Biochemist: Let's start with the target, a pyrophosphatase from Kitasatospora. What does the binder cover?

Structural biologist: Mostly a helical surface. Its middle is greasy, lined with leucine, isoleucine and methionine, and its edges carry polar and acidic residues. A small helical protein lies across it. The structures here are models, and each change in binding is a computer estimate, not a laboratory measurement. Whether any of these designs really binds is unknown.

Biochemist: These are the two sequences we start from.
Target: MTNVEKAQCAADHAALNLASVFRVLNVESGVPQAEANELASAQLIGELMGLSDGLRLTPDEAAGELLRSLAALSAILFGELAALTGKSIEDLIQFRRMEVTYKGSGPALE
Starting design: SKKELRKELKKRLVEFFKENQDKDPDEIRENFEDFKEELKEEFGDFDDEDDRLLEIMFELTLAAFEYLKNR

The predicted pose of the binder on its target:
């Protein structure tokens, strides 16, 4: 495995670790706000430190790899959801766009 | 060693956020500058890489706090 592939693999694991912890931060989990904040900060700090330290990446490179990995993970998850629901990825993304717009400023657009 | 310094920085930054989590963002930013100065007095000046890492971890964690306030 090349150094680039090792960095990508490590960032993919970091993204999955973040997703795992952030799943328990959902309000339905019942975790108190202070505990949720502590778990999130510890995980974010730990994953970024681990990528930078373990792979000889600059901090900006480590953050970039993590961002790339989270974007790729989101795309993978939309693809899996499309397969499970029978909807197109574009429709699923558009539904999320409407939710974001509604929450921030008003009713979802058609 | 650098590995041991980073382990201590990780521990201290986690504790910093635990102590500051319910403060407004502007106060947290001011406290972070004091926090960095205290660390520099204790461990000496950081190299540019460690200073940048602290800044990135701080900004991302602060953004997460803002997001979680609306959880």
């Amino acid at each position: 495995m090349t150094n680039v592939e090792k960095a990508q693999c490590a960032a993919d694991h970091a993204a999955l670790n973040l997703a795992s912890v952030f799943r328990v931060l959902n309000v339905e989990s019942g975790v108190p706000q202070a505990e949720a904040n502590e778990l999130a900060s510890a995980q974010l700090i730990g994953e970024l430190m681990g990528l930078s330290d373990g792979l000889r990446l600059t901090p900006d490179e480590a953050a970039g790899e993590l961002l790339r990995s989270l974007a790729a993970l989101s795309a993978i998850l939309f693809g899996e959801l499309a397969a499970l629901t029978g909807k197109s990825i574009e429709d699923l993304i558009q539904f999320r766009r409407m939710e974001v717009t509604y929450k921030g400023s008003g009713p979802a657009l058609e | 060693s650098k590995k041991e310094l980073r382990k201590e920085l990780k521990k201290r930054l986690v504790e910093f956020f635990k102590e500051n989590q319910d403060k407004d963002p502007d106060e947290i930013r001011e406290n972070f500058e004091d926090f960095k100065e205290e660390l520099k007095e204790e461990f000496g000046d950081f190299d540019d890489e460690d200073d940048r890492l602290l800044e990135i971890m701080f900004e991302l964690t602060l953004a997460a706090f803002e997001y979680l306030k609306n959880r």

Structural biologist: Two binder helices do most of the work. On the first, R6 pairs with the target's D53 and K18 with its E38, while L13 and V14 rest on the target's I45. On the third, R52 pairs with the target's D60, and L53, M57, F65 and L68 supply greasy contact. Q21, in a loop, hydrogen-bonds to the target's N37.

Biochemist: The first substitution is Y to W at position 67, near the end of the third helix. What happens?

Structural biologist: Predicted binding is stronger, so W67 is carried forward. Y67 has no steady contact with the target, whereas W67 packs against the target's F22. Tryptophan's larger aromatic surface probably helps it reach that ring. The backbone hydrogen bond from L68 to the target's Q33 is lost along the way.

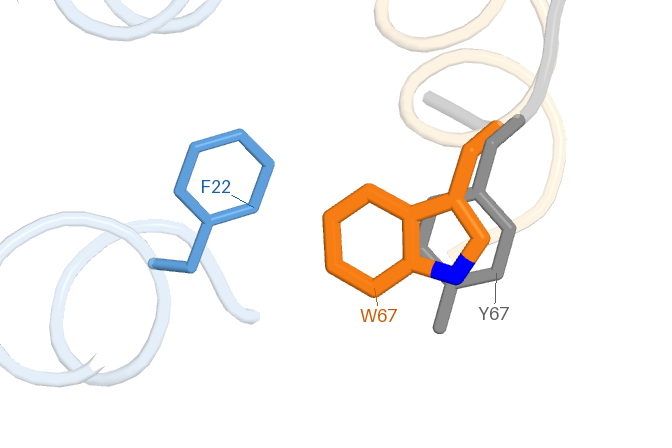
Y to W at position 67, with the old side chain in gray, the new one in orange and the target's F22 in blue. Here and below, any dashes link polar atoms that lie close in one sampled model; the discussion ignores those that don't recur across predictions.

Biochemist: Now two together on the third helix: M to I at position 57 and K to R at position 69.

Structural biologist: The pair is predicted to strengthen binding, and both join the best design so far. M57 touches the target's I45, L48 and M49; I57 keeps the last two. At position 69, either residue only grazes the target's Q33. Both substitutions are conservative, one staying greasy and the other staying positive. They arrive together, so neither can be credited alone.

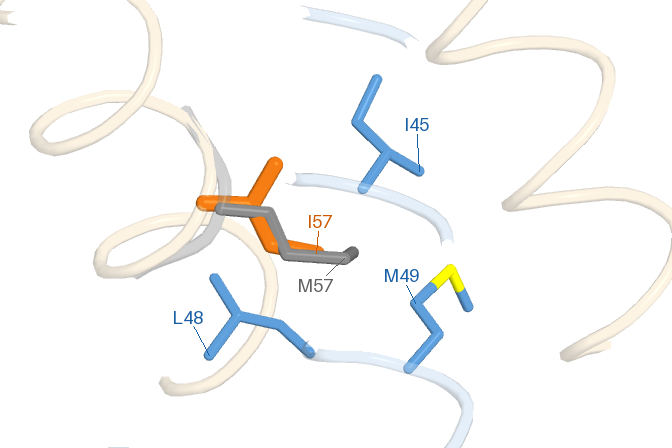
M to I at position 57, beside the target's I45, L48 and M49.

Biochemist: Another pair: L to V at position 13 on the first helix, and R to L at position 69.

Structural biologist: The modelled interaction gets weaker, so L13 and R69 stay. V13 still meets the target's I45, and L69 lies more firmly on Q33 than R69 does. Elsewhere, R6 loses its contact with the target's M49, and F17 loses S41. The smaller side chain at 13 or the missing charge at 69 could be to blame; the pair can't tell us which.

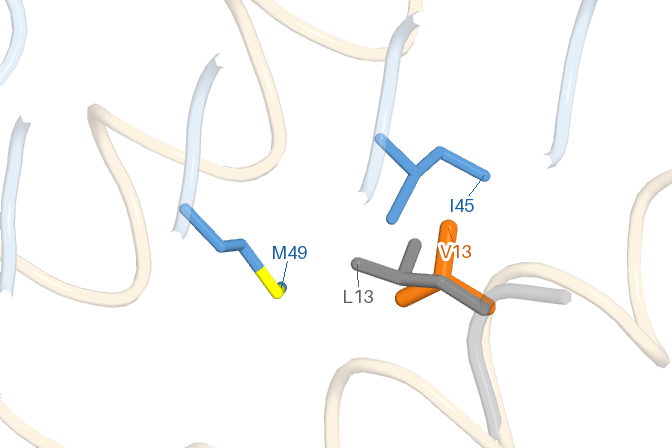
L to V at position 13, with the target's I45 and M49.

Biochemist: Back to position 57, this time I to Y.

Structural biologist: The predicted effect is strongly negative, and I57 stays. Y57 gives up the target's L48 and M49. In return it touches S41, L44 and I45 and hydrogen-bonds to the backbone of S41. That new bond doesn't make up the difference in the model. Tyrosine is bulkier and more polar than isoleucine, which probably suits this greasy patch less.

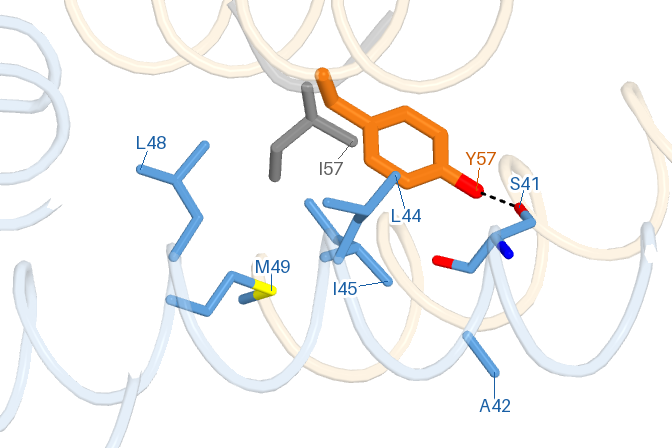
I to Y at position 57, surrounded by the target's S41, A42, L44, I45, L48 and M49.

Biochemist: What about L to Q at position 68, close to the end of the same helix?

Structural biologist: Predicted binding is much weaker, so the best design so far keeps L68. That leucine rests on the target's L25 and A36, and its backbone hydrogen-bonds to Q33. Q68 still reaches L25 and now touches Q33, but it loses A36 and the backbone bond. Swapping a greasy side chain for a polar one is a likely cause.

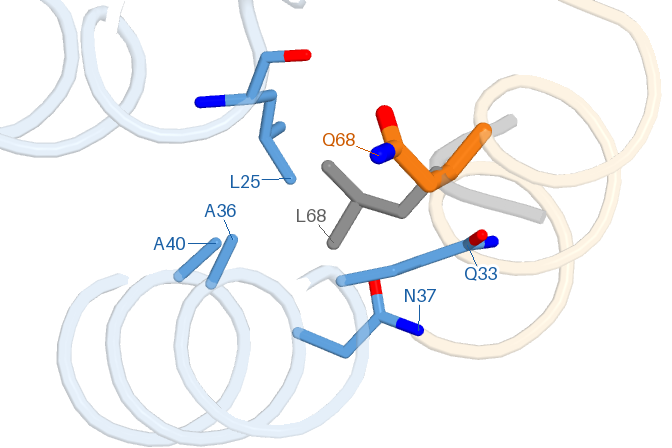
L to Q at position 68, near the target's L25, Q33, A36, N37 and A40.

Biochemist: Next, two substitutions at the start of the third helix: E to M at position 49 and L to Y at position 53.

Structural biologist: Together they are predicted to weaken binding by a wide margin, and neither is kept. The binder's E49 sits against the target's P59, but its replacement has no steady contact. L53 covers the target's M49, S52 and P59. Y53 drops that methionine, though it gains a hydrogen bond to the backbone of the target's L57. Contact is lost at both positions, so the blame can't be divided.

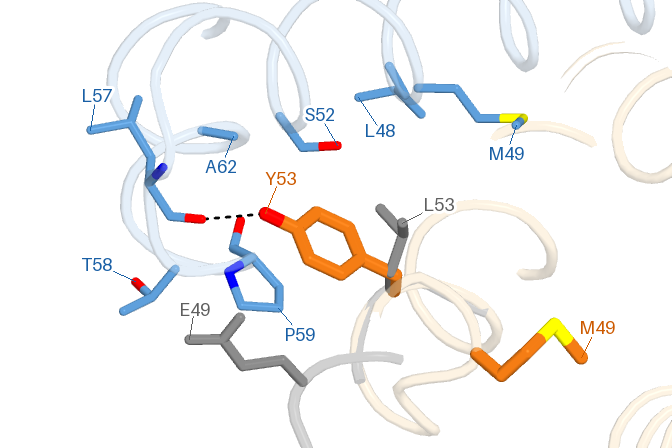
L to Y at position 53 and E to M at position 49, with the target's L48, M49, S52, L57, T58, P59 and A62.

Biochemist: Then F to I at position 65, further along that helix.

Structural biologist: The modelled interaction gets weaker, and F65 remains. The phenylalanine lies across the target's N37 and S41, while I65 touches only N37. Isoleucine is smaller and lacks the flat ring, which probably explains the lost contact.

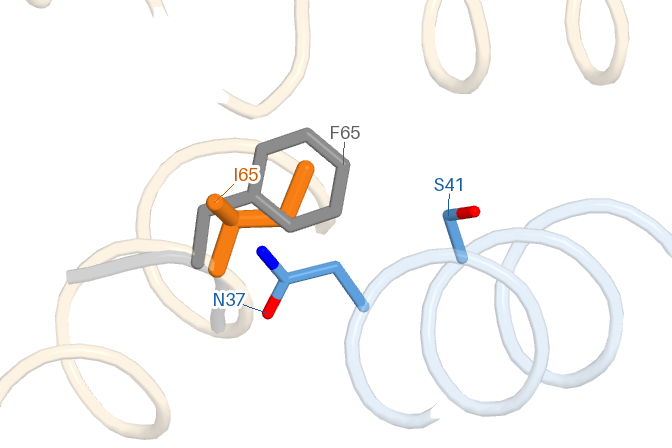
F to I at position 65, beside the target's N37 and S41.

Biochemist: One residue earlier, A to F at position 64?

Structural biologist: The predicted effect is negative, and A64 stays. F64 actually gains contact, adding the target's L25 and A40 to the F22 that alanine already meets. Meanwhile R6 loses its hydrogen bond to the target's S52, V14 loses I45 and F17 loses S41. Perhaps the large ring is too bulky here and disturbs the fit elsewhere.

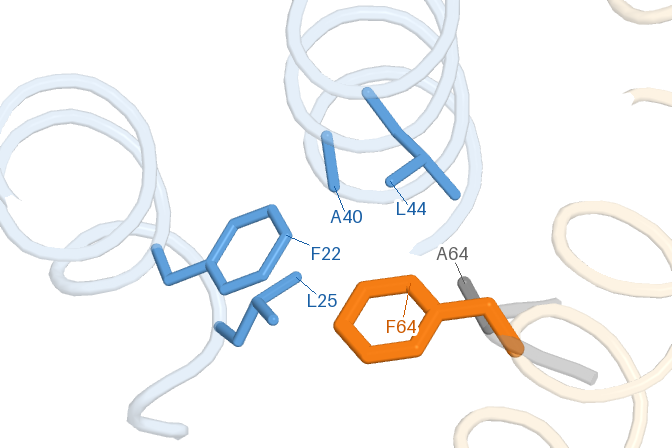
A to F at position 64, with the target's F22, L25, A40 and L44.

Biochemist: On the first helix, V to E at position 14.

Structural biologist: Here predicted binding is stronger, and E14 enters the best design so far. V14 packs on the target's A42 and I45; E14 keeps only I45. Around it, R6 regains contact with the target's D53, and both K10 and I57 now meet I45. Those shifts accompany the gain, but the contacts at position 14 itself don't explain it.

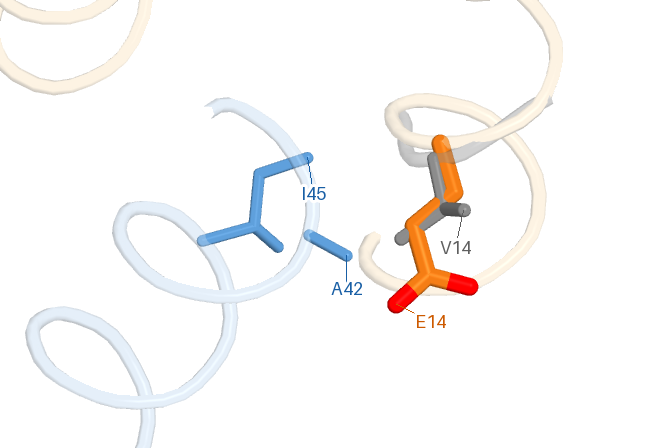
V to E at position 14, facing the target's A42 and I45.

Biochemist: With E14 in place, we can ask again about F to I at position 65.

Structural biologist: This time the modelled interaction gets much weaker, so F65 is kept. The local change is the same as before: contact with the target's S41 goes and N37 remains. L68 recovers its backbone hydrogen bond to Q33, yet the prediction still falls. Again, the smaller, non-aromatic side chain is the likely reason.

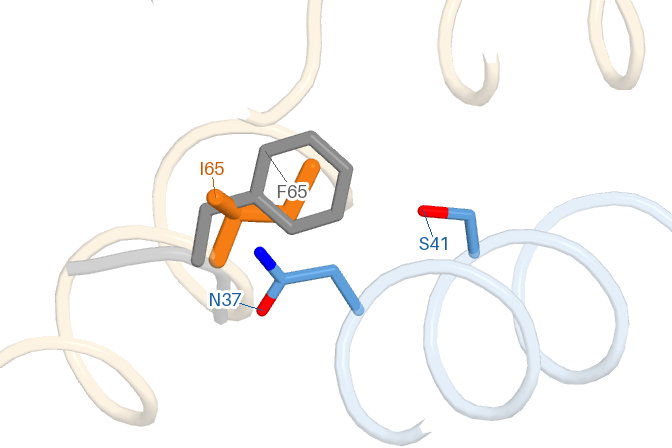
F to I at position 65 in the design carrying E14, with the target's N37 and S41.

Biochemist: In the loop after the first helix, Q to S at position 21.

Structural biologist: It is predicted to weaken binding, and Q21 stays. Glutamine packs on the target's A34 and N37 and hydrogen-bonds to N37 through its side chain. S21 keeps A34, but its link to N37 now comes from the backbone. Serine is probably too short to do the same job.

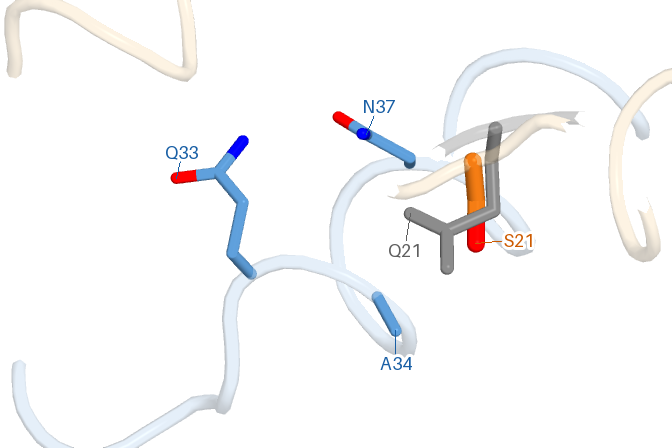
Q to S at position 21, near the target's Q33, A34 and N37.

Biochemist: And Q to S at position 21 combined with F to I at position 65?

Structural biologist: Predicted binding is weaker, and neither is adopted. S21 now merely grazes the target's N37, and I65 again misses S41. Both positions lose contact. Oddly, the drop is smaller than for the position 65 substitution alone on this same design, and the contacts don't explain why.

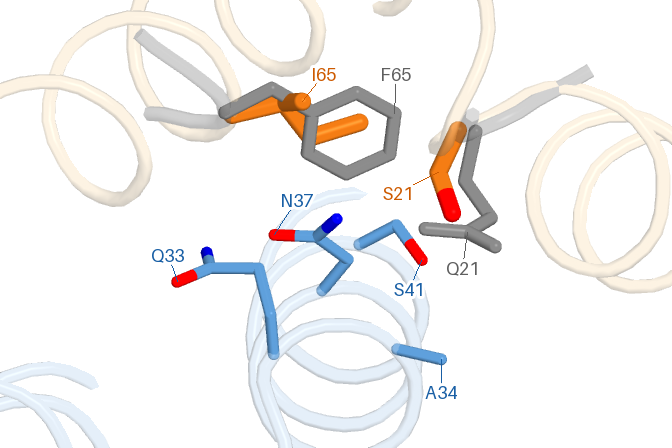
Q to S at position 21 with F to I at position 65, beside the target's Q33, A34, N37 and S41.

Biochemist: On the second helix, D to E at position 26.

Structural biologist: There is essentially no predicted change, and D26 is retained. Neither side chain has steady contact with the target. Both are negatively charged and differ only slightly in size, so a flat result is unsurprising.

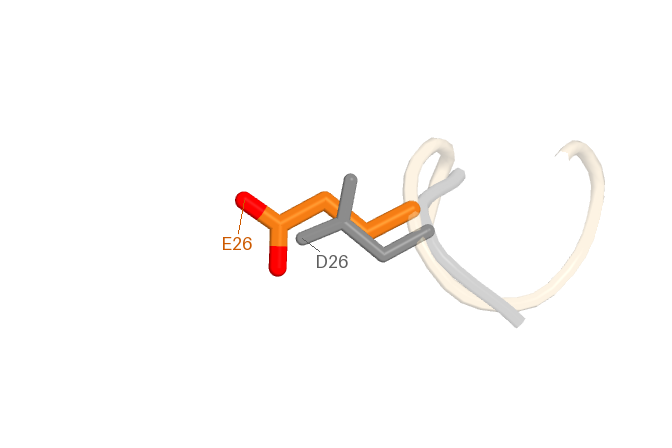
D to E at position 26, where no target residue is close enough to be drawn.

Biochemist: Now F to Y at position 43, in a loop, together with F to I at position 65.

Structural biologist: The pair is predicted to weaken binding severely, and it isn't carried forward. Position 43 has no steady target contact with either residue. At position 65, the target's S41 is lost once more. The position 65 substitution alone does similar damage on this design, so what Y43 contributes remains unclear.

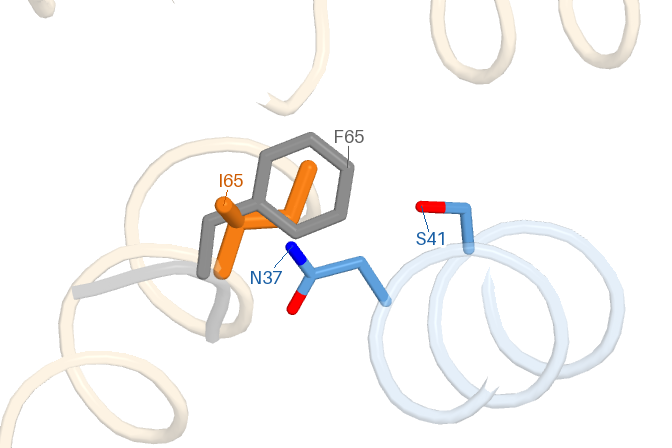
F to I at position 65, from the design that also has Y43, with the target's N37 and S41.

Biochemist: Return to position 14, with E to Q.

Structural biologist: The modelled interaction gets weaker, so E14 stays. Q14 touches the target's I45 and adds A42, so contact isn't what is missing. Glutamine is about the same size as glutamate but uncharged, which suggests that the negative charge matters. The contacts show no charged partner for it on the target.

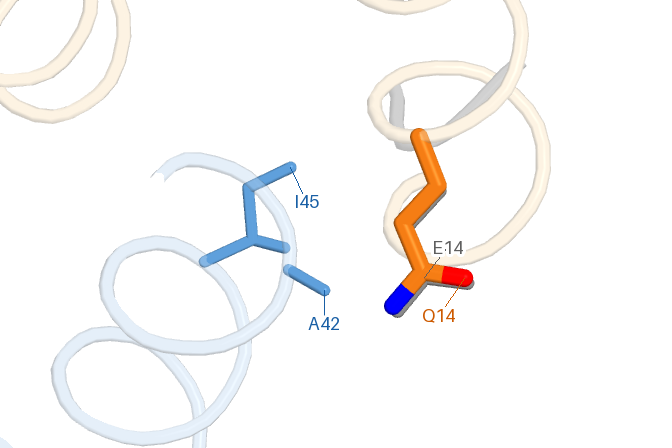
E to Q at position 14, with the target's A42 and I45.

Biochemist: And D to K at position 34, on the second helix?

Structural biologist: The predicted effect is about neutral, and D34 stays. Neither residue steadily contacts the target, so even reversing the charge matters little here. A few contacts shift elsewhere, including the loss of I57's contact with the target's M49.

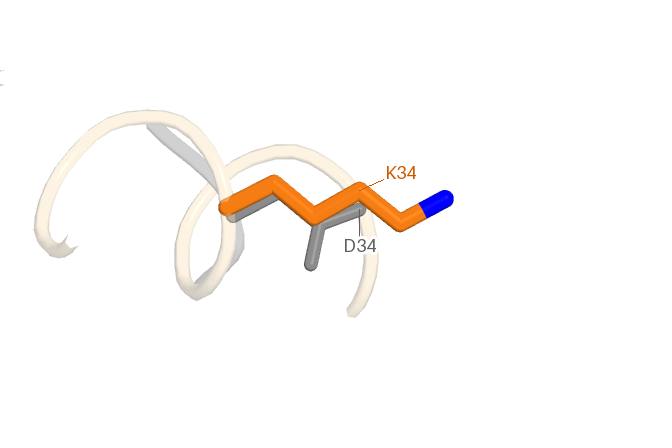
D to K at position 34, where no target residue is close enough to be drawn.

Biochemist: So which design finishes as the overall best?

Structural biologist: The one carrying I57, R69, W67 and E14. Its predicted binding is far stronger than that of the starting design.
Final design: SKKELRKELKKRLEEFFKENQDKDPDEIRENFEDFKEELKEEFGDFDDEDDRLLEIIFELTLAAFEWLRNR

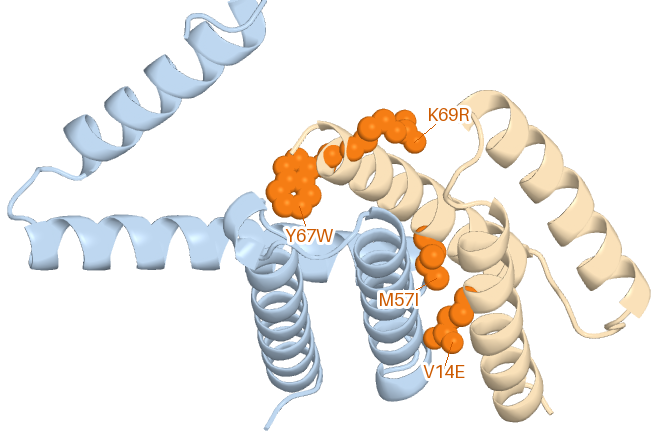
The whole final complex, with the target in pale blue, the binder in pale orange and the side chains that differ from the start as orange spheres.

Biochemist: What does this target want from a binder?

Structural biologist: The predictions favor a greasy third helix with the right shape at each position. Position 65 wants an aromatic F over the target's N37 and S41; I falls short every time it appears. Position 67 favors W against F22, while neighboring position 64 favors small A over bulky F. Position 68 wants greasy L, not polar Q. At 57, avoid Y; I looks good, although its gain over M came alongside R69.

Biochemist: And the rest of the surface?

Structural biologist: On the first helix, position 14 favors negatively charged E over both V and Q, even though it faces the greasy I45. In the loop, position 21 wants Q, long enough to pack on N37 and bond to it. Keeping L13 with R69, and E49 with L53, is the safer choice, but those were only tested in pairs. R6 and R52 pair with the target's acidic D53 and D60, so positive charge makes sense there, though neither was varied. Positions 26 and 34, away from the target, appear tolerant. The broader lesson is that an added contact or hydrogen bond isn't enough: Y57 and F64 both gain some, and both are predicted to weaken binding.